# Editing a minibinder against a Flavobacterium GLPGLI family protein

A leucine on a strand of this Flavobacterium GLPGLI family protein offers a greasy foothold near a lysine and an aspartate-rich loop. The starting design, a helical minibinder of 88 residues, laid its second helix across that leucine. None of these binders was made or tested: structures and binding outcomes alike were computed.

Target: MNFKSILFLSLSFASQIGFAQTVNYESNNRRVESNIVTYDTKPQGSQYIDETFLPGSYQNNSQIILLRYNAFTDQIEFKDSDDATKNLIPNKGVPIVTTSKKNTYVYEDYTTQKEGNKTGYLNLISENGQVKIYSRTKVFLKEAVAASSGYQTAKPAMYKKAATEYYIKVKEQPIVFIPSNKKELYKLFPGKEKEVTEYIKSNKISLDKEEDLKSLGSFLNTIL

Starting binder: DEEALERQIARIVEKQVRELQAGGPVAEEKLAEFLLLAIRQAAAARNRLENEGGSLSPAEIARLQRKFRFYERLRQMIREILARHAAQ

Modelled complex:
Amino acid sequence: MNFKSILFLSLSFASQIGFAQTVNYESNNRRVESNIVTYDTKPQGSQYIDETFLPGSYQNNSQIILLRYNAFTDQIEFKDSDDATKNLIPNKGVPIVTTSKKNTYVYEDYTTQKEGNKTGYLNLISENGQVKIYSRTKVFLKEAVAASSGYQTAKPAMYKKAATEYYIKVKEQPIVFIPSNKKELYKLFPGKEKEVTEYIKSNKISLDKEEDLKSLGSFLNTIL
Amino acid sequence: DEEALERQIARIVEKQVRELQAGGPVAEEKLAEFLLLAIRQAAAARNRLENEGGSLSPAEIARLQRKFRFYERLRQMIREILARHAAQ
């Protein structure tokens, strides 16, 4: 394909975008542009699980943007037609899918293990009819540690990746943390405890491994 | 020169499009890199035209307009290709 073919395709594409009635991406950078983080003590590490901008879109939108998830601020950062990085205004319940399908972000209400209810981005890792499994990996700021007397070295503030959490949605029920205790997990499936117990035992499912939870989500859909 | 570089970029993008269609796992990431390049180059050209246009010669204005058109079309084409691929 030569350069003239590329130019012709671009013109055709512009016409089709007009017909697709694409939803414009919204941003509000005022909160992001504040200097909330003190710059007197610059932390080490990264706010991102993956710093790379990846192409993606809302599932109901054909317009591709470059996006990445900020795991410290719980925001999707994006670029569309200029080089400025913007924060996406959340659109609850509408998935944002990378073209590689590496990530599917959904802004949802969910119930944590110990911190109560939250609203934020979850990464949809498995969808089987009425059962959805999500993951959440936060980045938190570990405060600087001053040098004490003796042999301890001062440690700067650091962004740290927390352990990955997993969440489940069954039908129209709330999204809840997947407990690591199997007995507590069985309570999420009243009337199906025996079937869930047998599947977990027979397949040696680990409730802290993503691939095992994907298998569990598929199985749960066959019995719910 | 810029036009030679642009022809080289078009050939590389064309290769990555063929590799994407053949199921190559790296082609999508390479196309994303060229998409970011196209965004940056089109924005830079637009910025110069908007902020410096009164002080640029007609030849320089024409050069920046051609550069903008090339990278803007490249940006739109890569977006369309990635959208079609994702829909499969």

Each design was built on the best design so far and compared with it. Edits always refer to the binder.

## p.Glu14Tyr, p.Leu36Ile and p.Met77Ser

Scoring these edits suggested much poorer binding. Binder Leu36 had rested against target Leu66 and Lys79, Met77 had met target Ile6, and Glu14 had only grazed target Asn2. The variant could not be placed reliably on the target, leaving no new contacts to explain the loss.

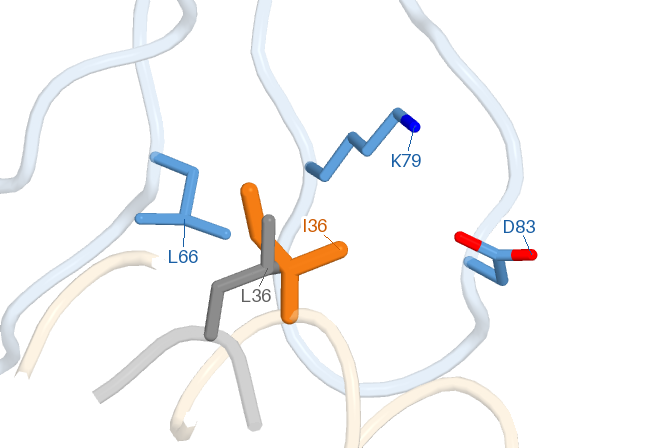
The p.Leu36Ile edit near target Leu66, Lys79 and Asp83, with the old side chain gray, the new one orange and target residues blue. Here and below, any dashes link polar atoms that lie close in one sampled model; the description keeps to bonds found in a majority of the models.

## p.Gln21Arg and p.Leu35Phe

Swapping in this pair was predicted to make a stronger binder. On helix 2, Leu35 had reached only target Leu66, whereas Phe35 covered Ile64, Ile65 and Leu66 in a shifted pose. Position 21 made no lasting contact either way. A broad ring plausibly suited this hydrophobic strand, though neither edit was tried alone. Both were carried forward.

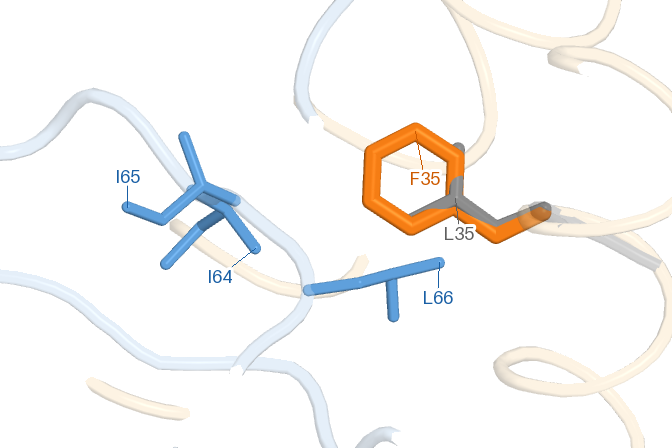
The p.Leu35Phe edit beside target Ile64, Ile65 and Leu66.

## p.Phe35Tyr

In the modelled complex, this edit reduced affinity. Tyr35 hydrogen-bonded to the backbone of target Ile64 and still met Leu66, but lost phenylalanine's packing against Ile64 and Ile65. The new bond apparently did not repay the lost hydrophobic contact, and Phe35 stayed.

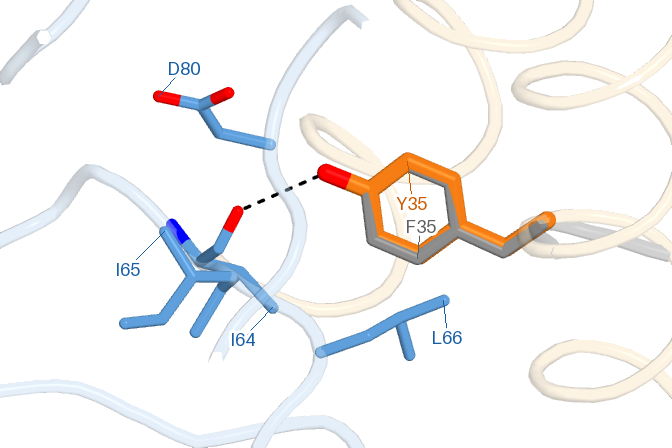
The p.Phe35Tyr edit among target Ile64, Ile65, Leu66 and Asp80.

## p.Glu28Asp and p.Ala86Gln

Scoring this pair suggested essentially unchanged binding. On helix 2, the shorter Asp28 kept the hydrogen bond to target Thr99 but lost glutamate's packing and its bond to the Ser100 backbone. On helix 3, Gln86 still touched Thr99 and added hydrogen bonds to target Ser57 and the Val97 backbone. Gains and losses may have cancelled; neither edit was kept.

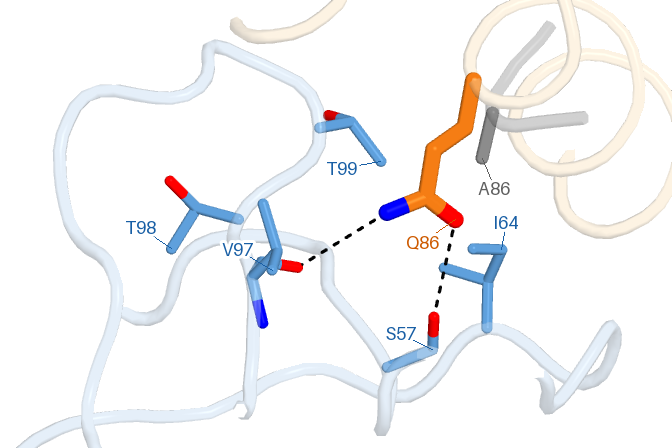
The p.Ala86Gln edit near target Ser57, Val97 and Thr99.

## p.Glu29Asp, p.Arg73Gln and p.Met77Ser

Swapping in these three was expected to strengthen binding. None of the old side chains held a steady contact in the best design so far. Afterwards the pose shifted, Asp29 remained unengaged, and Gln73 and Ser77 merely brushed target Leu7 and Leu11. Such faint contacts do not explain the gain. All three were carried forward.

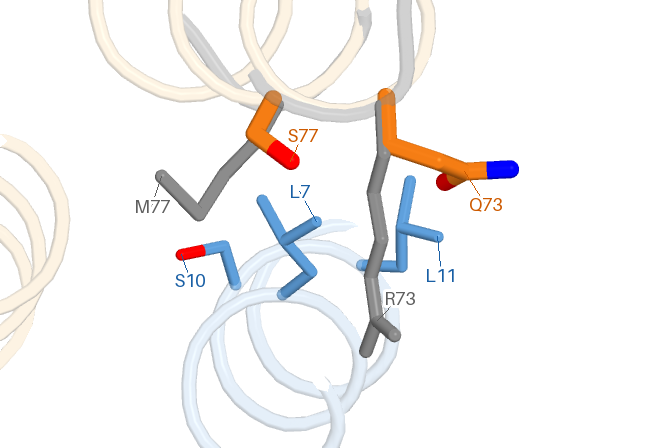
The p.Arg73Gln and p.Met77Ser edits near target Leu7, Ser10 and Leu11.

## p.Glu28Ser

For the complex, this edit meant a large predicted drop in affinity. Glu28 had lain against target Thr99 and Ser100, hydrogen-bonding to the former and to the latter's backbone. Ser28 held neither, and binder Phe35 and Ile39 also lost contacts as the pose moved. Serine was probably too short to anchor this end of helix 2, so Glu28 stayed.

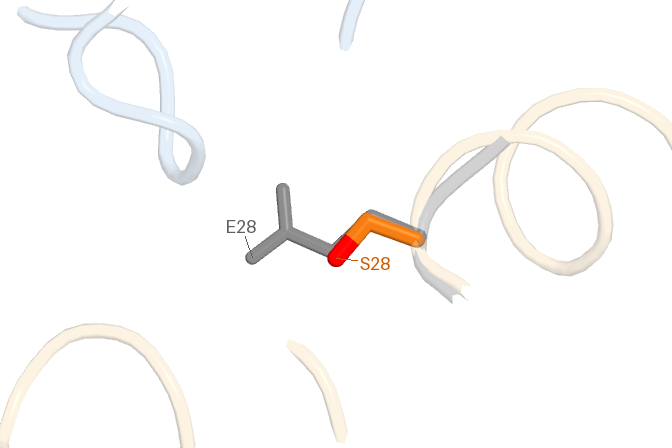
The p.Glu28Ser edit, with no target residue close enough to be drawn.

## p.Ala10Glu and p.Glu28Asn

Scoring these edits suggested poorer binding. Asn28 kept the hydrogen bond to target Thr99 and touched Ser100, but lacked glutamate's backbone bond. On helix 1, Glu10 met target Phe3, where alanine had made no steady contact. Since Asp28 had also lacked that backbone bond in a design that held level, the missing charge or Glu10 may have mattered. The pair was dropped.

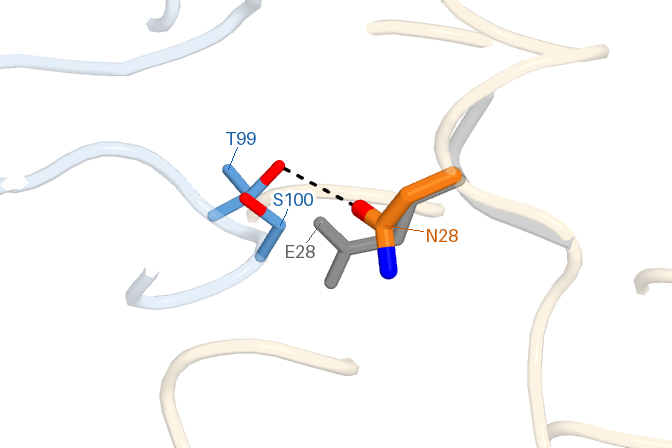
The p.Glu28Asn edit beside target Thr99 and Ser100.

## p.Arg79Lys

Swapping in lysine was predicted to give a stronger binder. On helix 3, Arg79 had simply leaned on target Gln63 and Ile64. Binder Lys79 instead hydrogen-bonded to the Ile64 backbone and formed a salt bridge with target Asp80, which binder Arg75 now paired with too. The compact amine seemed to fit between strand and acidic loop better than arginine's broad tip. It was carried forward.

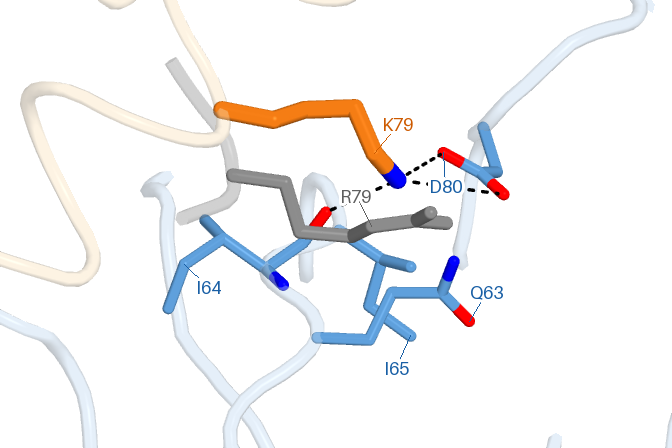
The p.Arg79Lys edit among target Gln63, Ile64, Ile65 and Asp80.

## p.Lys79Gln

In the computed complex, this edit sharply reduced affinity. Gln79 retained the hydrogen bond to the target Ile64 backbone and lay against Gln63 and Ile64, but being neutral, it lost the salt bridge to Asp80. Binder Phe35 and Ile39 shed contacts as well. This pointed to a well-placed charge as lysine's main contribution, and lysine stayed.

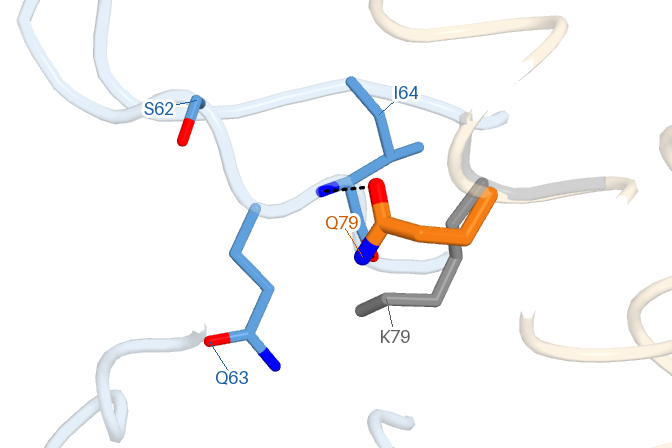
The p.Lys79Gln edit near target Ser62, Gln63 and Ile64.

## p.Phe35Lys, p.Leu36Val and p.Ser77Met

Scoring this trio suggested weaker binding. The binder adopted a different pose, in which Lys35 had none of phenylalanine's contacts with target Ile64, Ile65 and Leu66. Val36 met target Thr99 instead of Leu66 and Lys79, while position 77 stayed unengaged. Stripping hydrophobic bulk from helix 2 probably unseated it. None of the edits was kept.

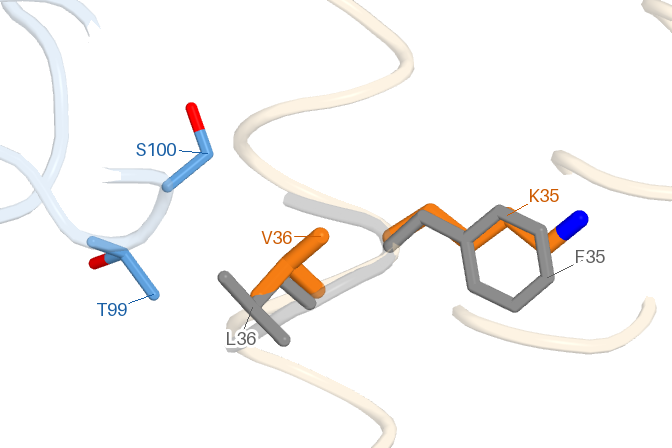
The p.Leu36Val and p.Phe35Lys edits, shown with target Thr99 and Ser100.

## p.Glu14Arg

Swapping in arginine was expected to leave an about equally good binder. Neither side chain at this helix 1 position engaged the target steadily, which probably explains why reversing the charge mattered so little. The edit was not kept.

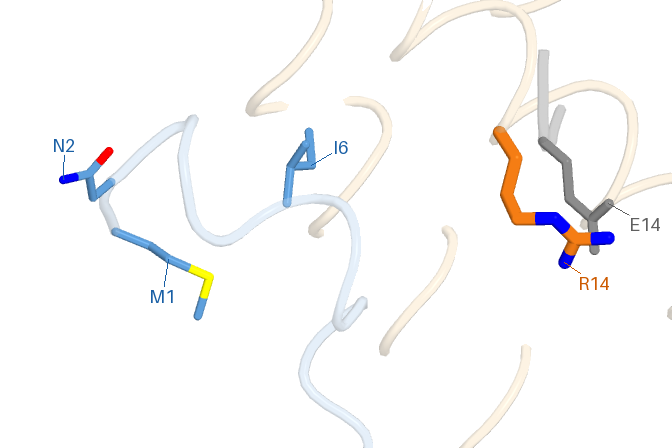
The p.Glu14Arg edit near target Met1, Asn2 and Ile6.

## p.Ala32Gly, p.Leu36Glu and p.Ala83Gly

For the complex, these edits brought a steep fall in predicted affinity. Ala32 had sat against target Pro55, which Gly32 only skimmed. Glu36 kept leucine's contact with target Leu66 and formed a salt bridge with target Lys79, but binder Arg40 lost its bridge to target Asp83. Position 83 of the binder was marginal before and after. Helix-loosening glycines or a charge beside Leu66 could each have hurt, and all three edits were dropped.

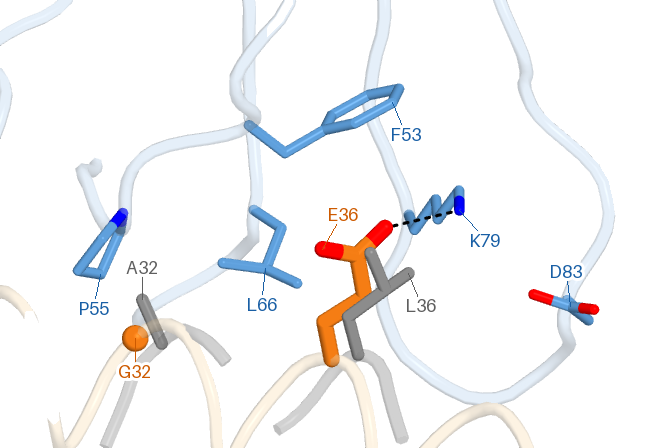
The p.Leu36Glu and p.Ala32Gly edits near target Pro55, Leu66, Lys79 and Asp83.

## p.Glu80Ala

Scoring this edit suggested little change in binding. Neither Glu80 nor Ala80, on binder helix 3, held a steady target contact, so there was apparently little to lose. The best design so far stood.

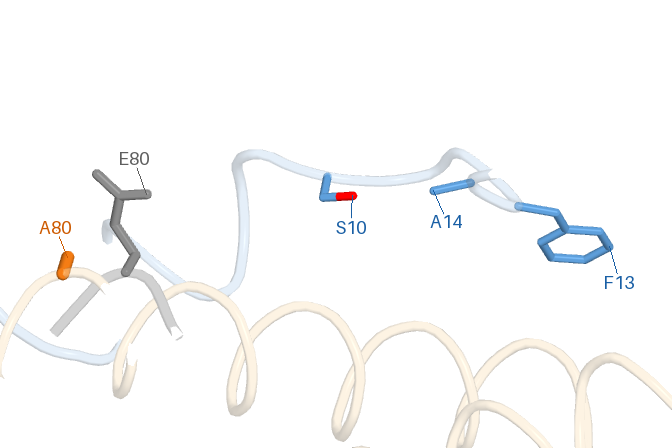
The p.Glu80Ala edit, shown with target Ser10, Phe13 and Ala14.

## p.Ala32Val, p.Leu74Trp and p.Glu80Tyr

Swapping in these larger residues was predicted to weaken the binder. Val32 added target Leu66 to alanine's contact with Pro55, while positions 74 and 80 remained unengaged. However, binder Glu28 lost its bond to the target Ser100 backbone, and Phe35 slipped off target Ile64. Valine may have nudged helix 2 out of place, though its effect was not isolated. The set was dropped.

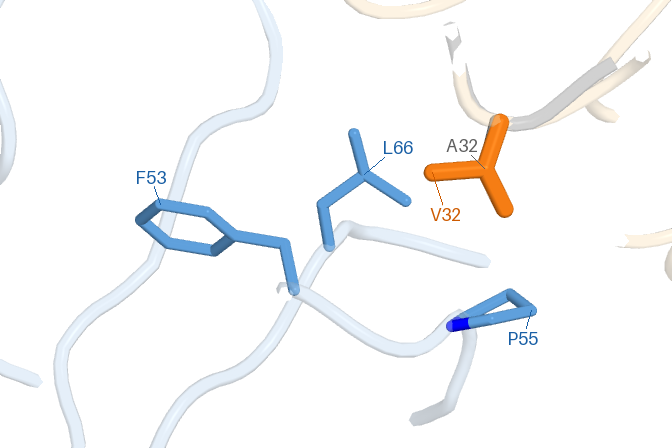
The p.Ala32Val edit beside target Phe53, Pro55 and Leu66.

## p.Gln76Met and p.Glu80Ala

In the modelled complex, this pair was roughly affinity-neutral. Neither helix 3 position had held the target before; afterwards Met76 still did not, and Ala80 only grazed target Ile6. Both seemed peripheral, and neither edit was kept.

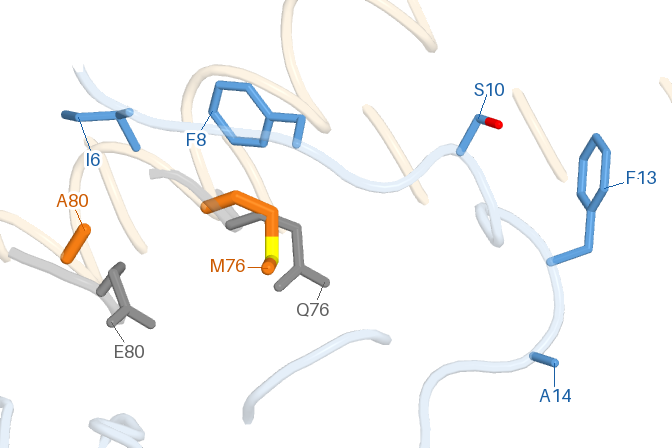
The p.Gln76Met and p.Glu80Ala edits near target Ile6, Ser10 and Phe13.

## p.Gln76Met

Scoring this edit alone suggested much the same binding. Like glutamine, methionine found no lasting partner on the target, so its hydrophobicity presumably went unused. It was not kept.

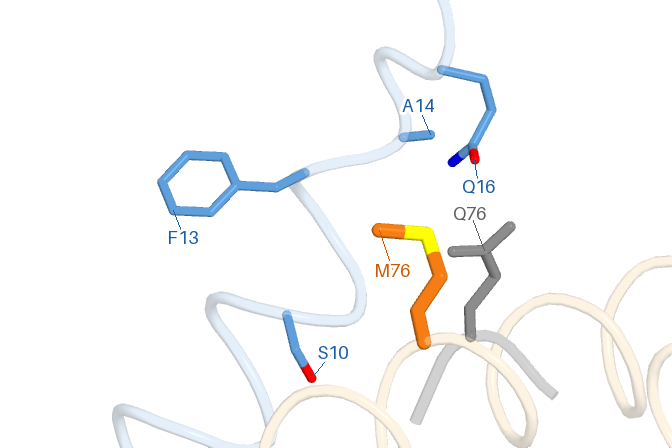
The p.Gln76Met edit, shown with target Ser10, Phe13, Ala14 and Gln16.

## What this target wants

The best design overall carried p.Gln21Arg, p.Glu29Asp, p.Leu35Phe, p.Arg73Gln, p.Met77Ser and p.Arg79Lys. It was predicted to bind far better than the start, with a confidently modelled interface.

Final binder: DEEALERQIARIVEKQVRELRAGGPVAEDKLAEFFLLAIRQAAAARNRLENEGGSLSPAEIARLQRKFRFYEQLRQSIKEILARHAAQ

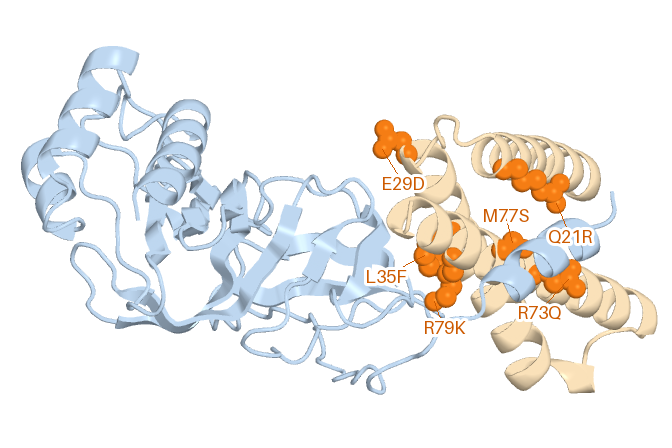
The final complex, with the target pale blue, the binder pale orange and side chains that differ from the start as orange spheres.

The predictions favored a hydrophobic center on binder helix 2: Phe35 across target Ile64, Ile65 and Leu66, Leu36 against target Leu66 and Lys79, and a small Ala32 on target Pro55. The evidence for positions 32 and 36 came only from combined edits.

Around that center, they favored charged side chains with the right reach. Binder Glu28 held target Thr99 and Ser100, with aspartate a possible substitute. Binder Lys79 linked the target Ile64 backbone to Asp80, while binder Arg75 and Arg40 paired with target Asp80 and Asp83, respectively.

The predictions argued against serine at binder position 28, a polar group at 35, and glutamine or arginine in place of lysine at 79. Single edits at binder positions 14, 76 and 80 made little computed difference, and extra hydrogen bonds or salt bridges did not rescue designs that disturbed the central packing.